Student: The target is cysteinyl-tRNA synthetase from Cystobacter fuscus.

Target sequence: MSPPLPIEEGRLRFEFDARWQDAVKWDDSLAYRKGIGSLPDTKAVDILCRSKGRCVLIEVKDFRGHRIENKPRVASGALQQEVALKVRDTLAGVLGAARLNADGGYWQPYAKALVSSDDVYVVLWLEEDFAPPMGPGTQEQRWKTRLSTVLNVLKQRLHWLTPNVLVTSVREVSMLPGVQVSNLPHP

Starting minibinder: SDDEEKNARDRALIRQLKAQIRDLRRQMREIKRKGDPAEAHHYPLLEFQLDMALTELESAQARLRARQ

This is the structural model for those sequences.
Amino acid sequence: MSPPLPIEEGRLRFEFDARWQDAVKWDDSLAYRKGIGSLPDTKAVDILCRSKGRCVLIEVKDFRGHRIENKPRVASGALQQEVALKVRDTLAGVLGAARLNADGGYWQPYAKALVSSDDVYVVLWLEEDFAPPMGPGTQEQRWKTRLSTVLNVLKQRLHWLTPNVLVTSVREVSMLPGVQVSNLPHP
Amino acid sequence: SDDEEKNARDRALIRQLKAQIRDLRRQMREIKRKGDPAEAHHYPLLEFQLDMALTELESAQARLRARQ
Repeated sequence: MSPPLPIEEGRLRFEFDARWQDAVKWDDSLAYRKGIGSLPDTKAVDILCRSKGRCVLIEVKDFRGHRIENKPRVASGALQQEVALKVRDTLAGVLGAARLNADGGYWQPYAKALVSSDDVYVVLWLEEDFAPPMGPGTQEQRWKTRLSTVLNVLKQRLHWLTPNVLVTSVREVSMLPGVQVSNLPHP
Repeated sequence: SDDEEKNARDRALIRQLKAQIRDLRRQMREIKRKGDPAEAHHYPLLEFQLDMALTELESAQARLRARQ
């Protein structure tokens, strides 16, 4: 089968190979915007994709050039809370869209994957300027230890859904199998 | 002959996936053994890669069984 079409989110381009059956910008979809998104303060993750009955929800946060203004959100856990709320509302939106056969039933495979006990994954794709905190060890060690802390807080905020939670970036070399992520040229 | 070509590709893929799975499990054991906080965020990424590789392996093995 043909691989999914590429997705551009902010300054990033996501390319999927044929291991992926589908990938879509959920927050751009008619099903979101005309569905649950019509309710005040409703949130959404950026990208949904699926492979062999697993569903992956991807939230992209690109703070490059904006580190100072976003450092408190990461340090306080507010970022991870925001991601969890986006996931919560995305689950509700997909279920509703599937129940109503929105877009000719396009969302039913997603809803089926989301209720499966096997594989729901949440990915925080976090792009940041390199700024390791003060402390012992090399700069790279301190940066990676910080990422492990970001991940642990996100796991805590998503414990009600899945243990399958990832934090990654272009700098960390994409570990999502069959997904290539690159920077778009300027804005 | 078409089935022979498909079987050859699937057998080669199975060999590659088994090697990949062995290497992923090795890396995961190393992270656990060292207990290094700087590597802890890599473990879930390796788990996902392993999950995808195991799924792909089962699919290739099922295709071979179906052609026999």

Tutor: The structures are predicted, and every binding outcome is computed from them rather than measured.

Student: What do the binder replacements Leu45Gln and Phe48Tyr do?

Tutor: Predicted affinity is far lower. In the binder's second helix, Leu45 rests against target Leu166, Thr168 and Met175, while Phe48 nestles among target Trp20, Arg54, Tyr121, Leu166, Leu176 and Pro177. The new design has no reliable placement, perhaps because both replacements bring polar groups to a largely hydrophobic surface.

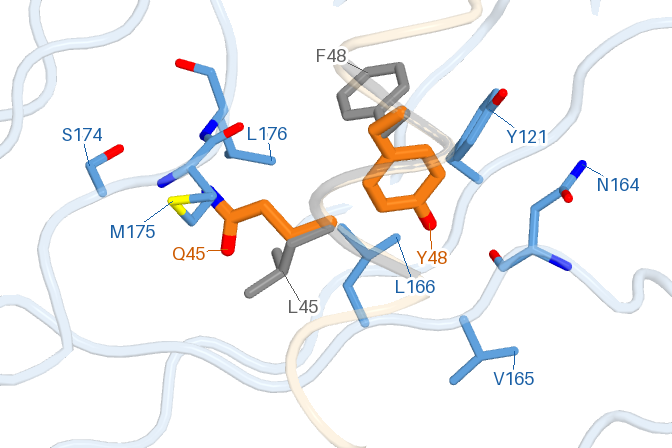
Leu45Gln and Phe48Tyr on the earlier pose near target Tyr121, Leu166 and Met175, with old side chains gray, new ones orange and target residues blue. Each close-up shows one of several predicted models, with close polar atoms joined by dashes; a bond that most other predictions lack is treated as absent in the text.

Student: What about Leu45Tyr with Phe48Leu?

Tutor: These are predicted to impair binding severely. Tyr45 still reaches target Leu166 and Met175, but Leu48 keeps only Tyr121 and Pro177 of the ring's six partners. Leucine may be too small for that pocket.

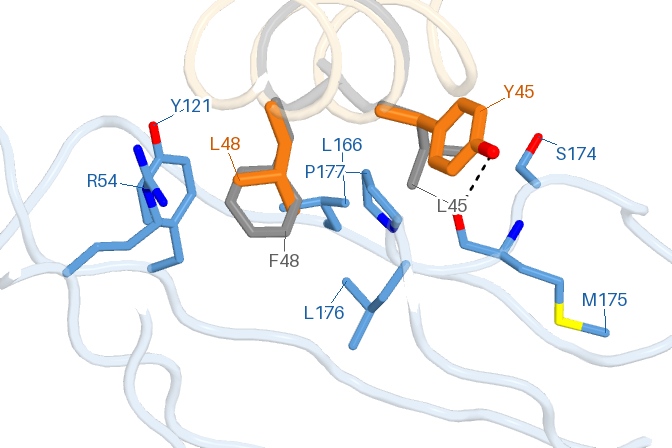
Leu45Tyr and Phe48Leu near target Tyr121, Leu166, Met175 and Pro177.

Student: And His41Leu with Met52Asp?

Tutor: Predicted affinity decreases sharply. Leu41 preserves histidine's contacts with target Lys144, Leu147 and Ser148. Asp52 forms salt bridges with target Arg19 and Arg54 but gives up methionine's packing on Trp20, Ser51 and Arg54, suggesting that charge is a poor substitute for nonpolar bulk here.

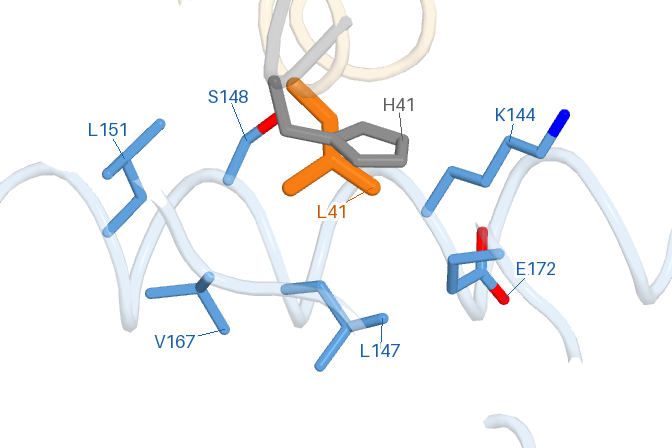
His41Leu beside target Lys144, Leu147 and Ser148.

Student: How do His41Phe and Asp51Trp fare?

Tutor: The design is much less likely to bind, by the model. Asp51 has a salt bridge to target Arg54 and a hydrogen bond to target Tyr121. Tryptophan cannot form that bridge and may crowd the site, but without a dependable pose the cause stays open.

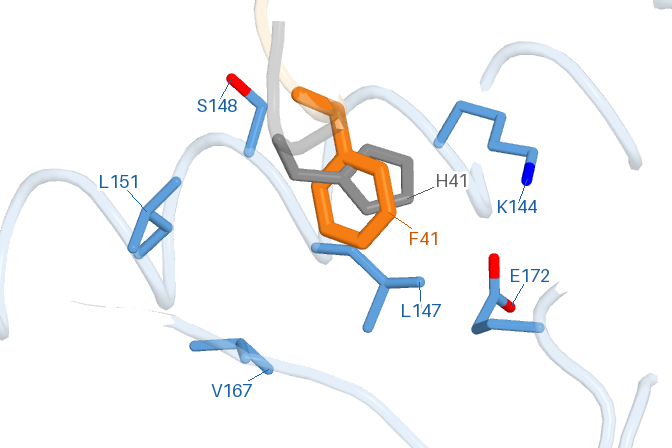
His41Phe near target Lys144, Leu147 and Leu151.

Student: What happens with Ala40Val and Met52Gln?

Tutor: Predicted affinity is much lower, and the placement is uncertain. Ala40 only grazes target Ser148, whereas Met52 lies against target Trp20 and Pro177. A polar amide may suit those rings poorly, though valine could also contribute.

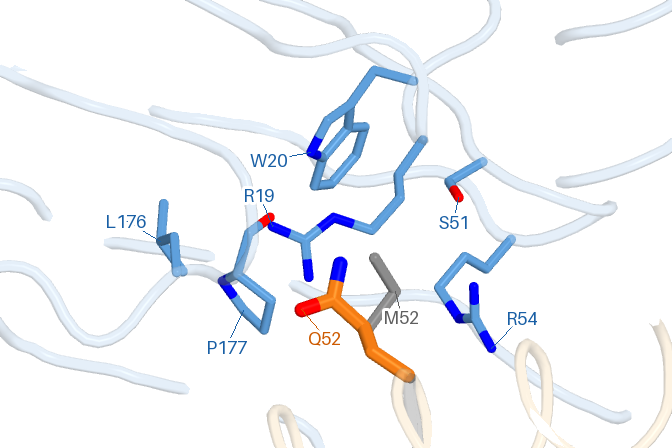
Met52Gln on the earlier pose near target Trp20, Arg54 and Pro177.

Student: And Ala38Gln with Leu45Phe?

Tutor: The pair is predicted to diminish binding. Gln38 loses alanine's contacts with target Gln141 and Thr145. Phe45 reaches more residues, including target Tyr121 and Val165, but the binder shifts and His41 leaves target Lys144 and Leu147. Extra bulk may push the helix out of position.

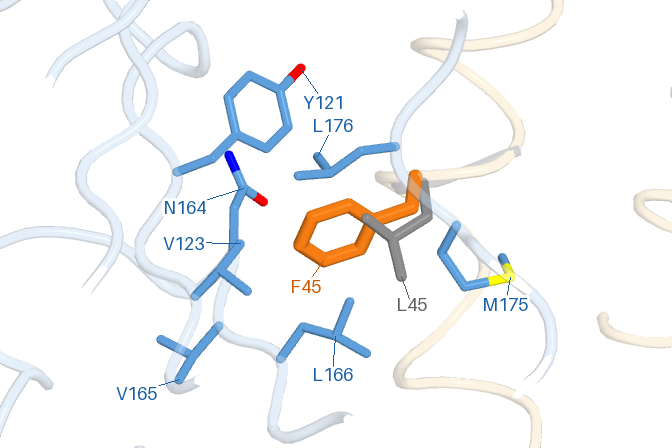
Leu45Phe near target Tyr121, Val165 and Leu166, with the old binder laid onto the new pose.

Student: What do Asp51Gln and Met52Phe do?

Tutor: Predicted affinity is about the same. Gln51 trades the salt bridge for a backbone hydrogen bond with target Arg54. Phe52 keeps target Trp20, Ser51 and Pro177 and adds Arg19. So aspartate appears dispensable at 51, and another large hydrophobe seems acceptable at 52.

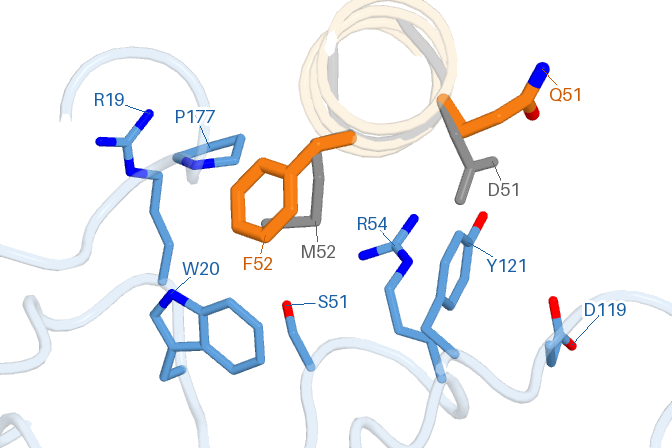
Asp51Gln and Met52Phe near target Trp20, Arg54 and Tyr121.

Student: How about Glu39Pro with Asp51Glu?

Tutor: Predicted affinity falls steeply, and no convincing pose emerges. Glu39 only brushes target Lys144, but proline could distort the binder's helix. Glu51 keeps the charge, though its longer reach might misplace it between target Arg54 and the similarly charged Asp119.

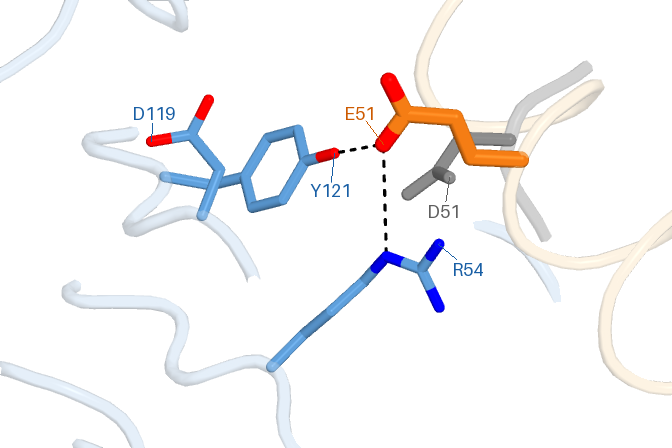
Asp51Glu beside target Arg54, Asp119 and Tyr121.

Student: And Ala38Glu with Glu39Phe?

Tutor: Predicted affinity is lower. Both new side chains touch target Lys144, and binder His42 gains hydrogen bonds to target Lys144 and Glu172. However, the backbone hydrogen bond from position 38 to target Thr145 disappears, as does binder Pro44's contact with target Leu151. The contacts alone don't settle why the losses prevail.

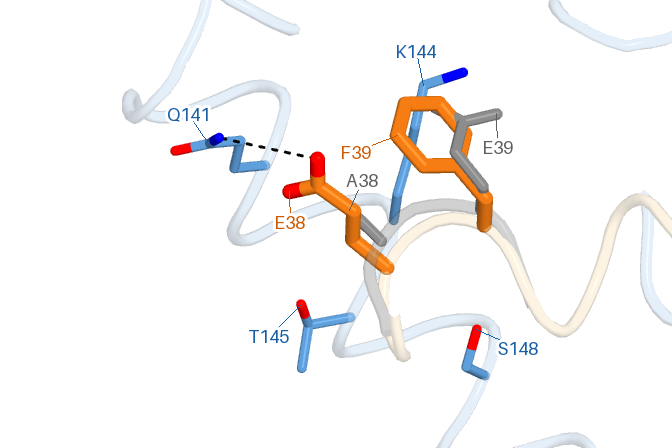
Ala38Glu and Glu39Phe near target Gln141, Lys144 and Thr145.

Student: What comes of Glu39Ile and His41Arg?

Tutor: By the model, this design is far less likely to bind. It has no trustworthy pose, but removing an acid and adding a base near target Lys144 could plausibly cause repulsion.

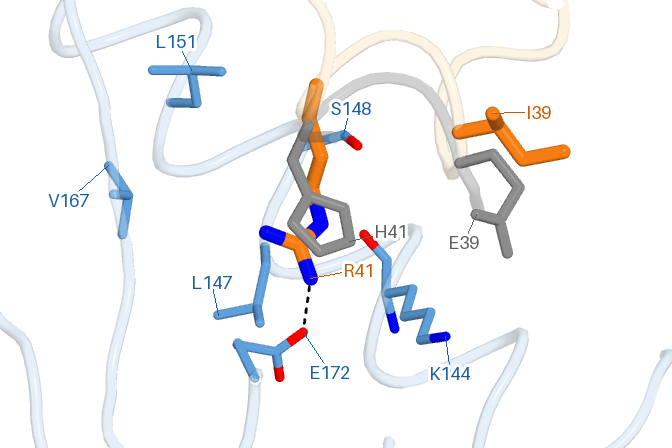
Glu39Ile and His41Arg near target Lys144, Leu147 and Glu172.

Student: And Ala38Asn with Phe48Leu?

Tutor: They are predicted to diminish binding greatly, leaving the placement unresolved. Both designs with Leu48 do poorly, which points to the missing ring, although Asn38 may also disturb the fit against target Thr145.

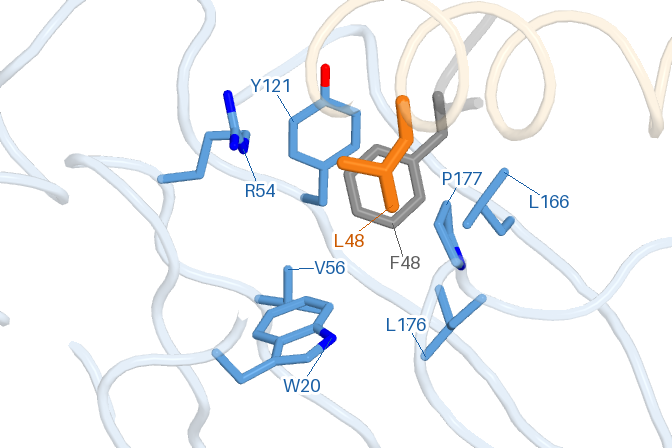
Phe48Leu among target Trp20, Tyr121, Leu166 and Pro177.

Student: What about His41Tyr with Gln49Ala?

Tutor: Predicted affinity increases, and this becomes the current lead. Tyr41 keeps histidine's contacts, reaches target Leu151 and hydrogen bonds to target Glu172. Binder Glu39 also gains a salt bridge to target Lys144. Ala49 gives up glutamine's hydrogen bond to the backbone of target Met175, so tyrosine's longer, hydroxyl-tipped ring is the likelier source of the gain, though it isn't tested alone.

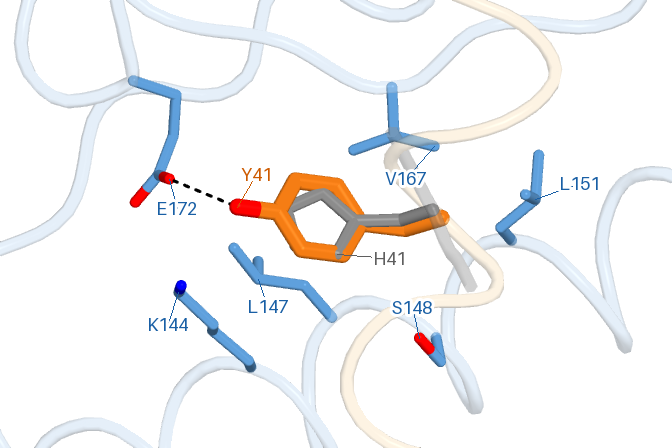
His41Tyr near target Lys144, Leu151 and Glu172.

Student: On that lead, what do Glu4Ala and Asp51Ser do?

Tutor: Predicted affinity is essentially unchanged, so neither is kept. Position 4, in the binder's first helix, has no lasting contact either way. Ser51 replaces the salt bridge to target Arg54 and the hydrogen bond to target Tyr121 with hydrogen bonds to Arg54, apparently an even exchange.

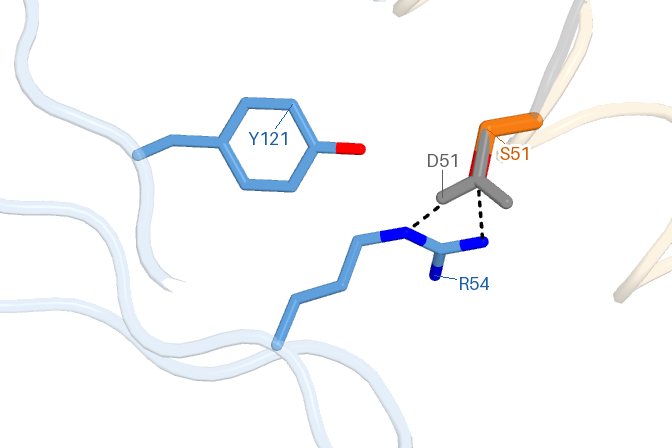
Asp51Ser beside target Arg54 and Tyr121.

Student: And Asp51Ser with Ser59Asp?

Tutor: This pair is predicted to boost binding, and both join the current lead. Binder Ser51 again hydrogen bonds to target Arg54. Where Ser59 only skims target Lys52, Asp59 forms a salt bridge with it. Since Asp51Ser makes little difference in the previous design, that new charge pair probably supplies the gain.

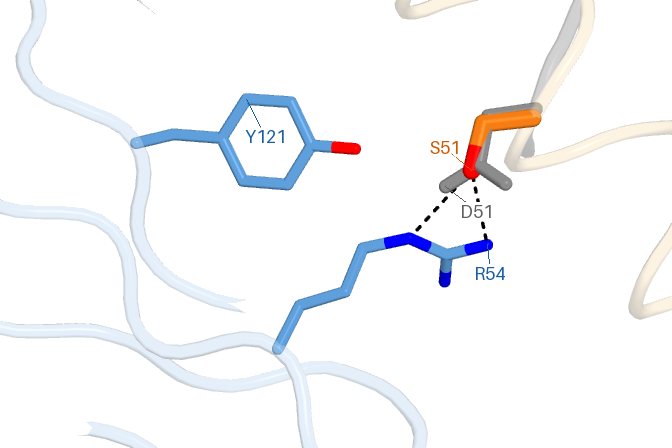
Asp51Ser with target Arg54 and Tyr121.

Student: How do Ala38Ser and Pro44Ala compare with that lead?

Tutor: Predicted affinity is lower. Ser38 touches target Gln141 instead of Lys144 and Thr145, and Ala44 scarcely reaches target Leu151, where proline packs. The binder shifts, losing Glu39's salt bridge and backbone hydrogen bonds to target Ser148. A new bridge from binder Glu47 to target Lys155 apparently doesn't compensate.

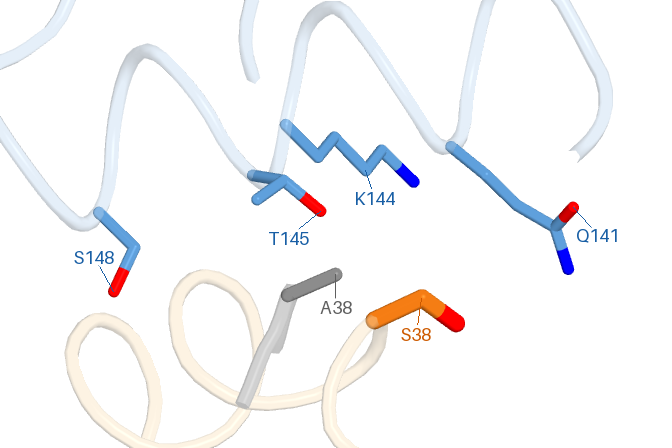
Ala38Ser near target Gln141, Lys144 and Thr145.

Student: What about Glu39Met with Pro44Ala?

Tutor: These are predicted to impair binding heavily. Met39 makes no steady contact, whereas glutamate pairs with target Lys144. Ala44 again slips from target Leu151, and the binder shifts similarly. That recurrence suggests Pro44 helps seat the helix.

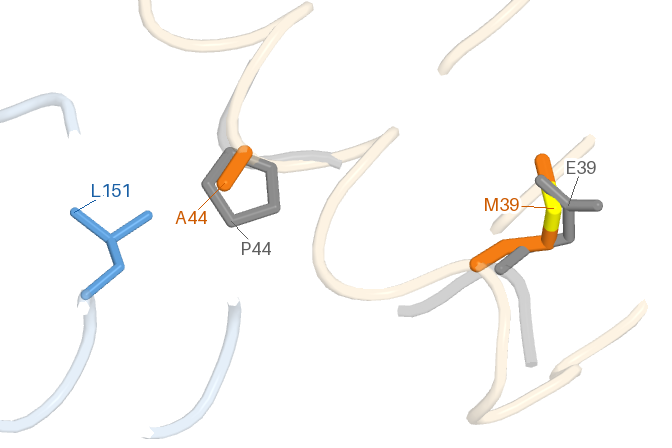
Glu39Met and Pro44Ala with target Leu151, the old binder laid onto the new pose.

Student: And Leu46Arg with Phe48Val?

Tutor: The design is much less likely to bind, by the model, and lacks a reliable pose. Leu46 is only at the edge of target Met175, so the stronger suspect is Val48, probably too small to span the pocket from target Trp20 to Leu166.

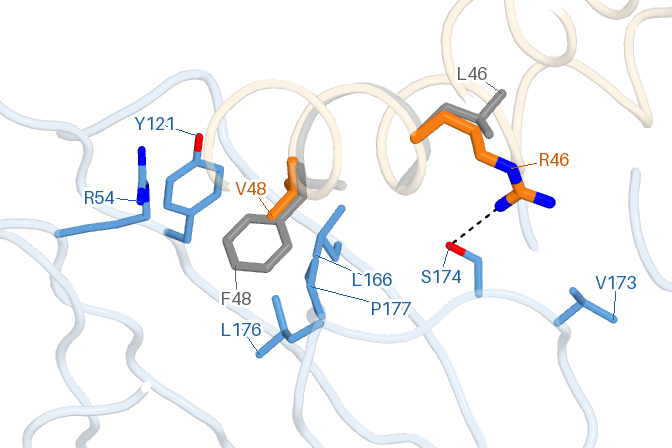
Leu46Arg and Phe48Val near target Tyr121, Leu166 and Pro177.

Student: What do Tyr41Arg and Leu45Lys do?

Tutor: Predicted affinity decreases drastically, with no credible placement. The replacements remove the ring that bonds to target Glu172 and the leucine covering target Leu166 and Met175. Positive charges likely sit poorly beside target Lys144 and on that hydrophobic patch.

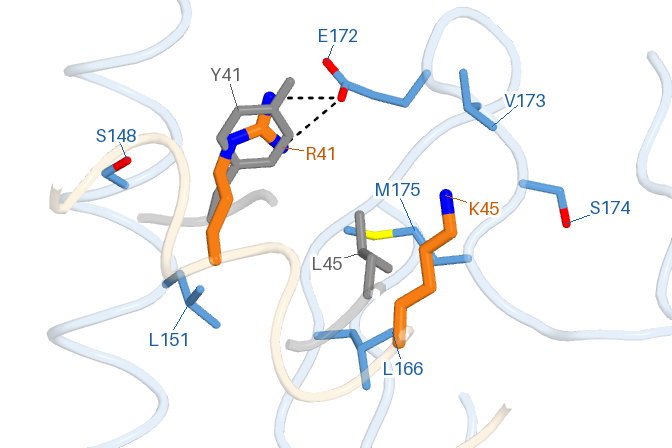
Tyr41Arg and Leu45Lys near target Leu166, Glu172 and Met175.

Student: Which design is best overall?

Tutor: The one carrying His41Tyr, Gln49Ala, Asp51Ser and Ser59Asp. Its predicted affinity is higher than the starting design's, and its interface is modelled with confidence.

Final sequence: SDDEEKNARDRALIRQLKAQIRDLRRQMREIKRKGDPAEAYHYPLLEFALSMALTELEDAQARLRARQ

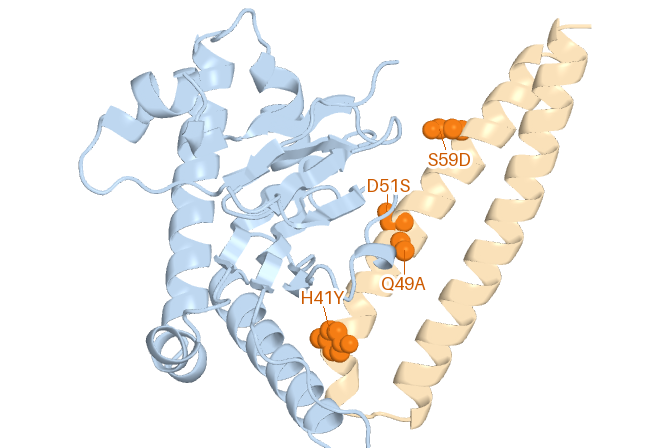
The final complex, with the target pale blue, the binder pale orange and side chains that differ from the start as orange spheres.

Student: So what does this target want from a binder?

Tutor: The predictions favor one helix with a hydrophobic center: leucine at 45 against target Leu166 and Met175, phenylalanine at 48 between target Trp20, Tyr121 and Pro177, and methionine or perhaps phenylalanine at 52. At one end, they favor Ala38 close to target Thr145, Tyr41 reaching target Glu172, and Pro44 against target Leu151. Acids at 39 and 59 pair with target Lys144 and Lys52, while aspartate, serine or glutamine at 51 can engage target Arg54.

Because the replacements come in pairs, individual blame is uncertain. Still, the predictions argue against shrinking Phe48, placing polar or charged groups at 45, 48 or 52, enlarging Ala38 or Leu45, putting arginine at 41, or trading Pro44 for alanine.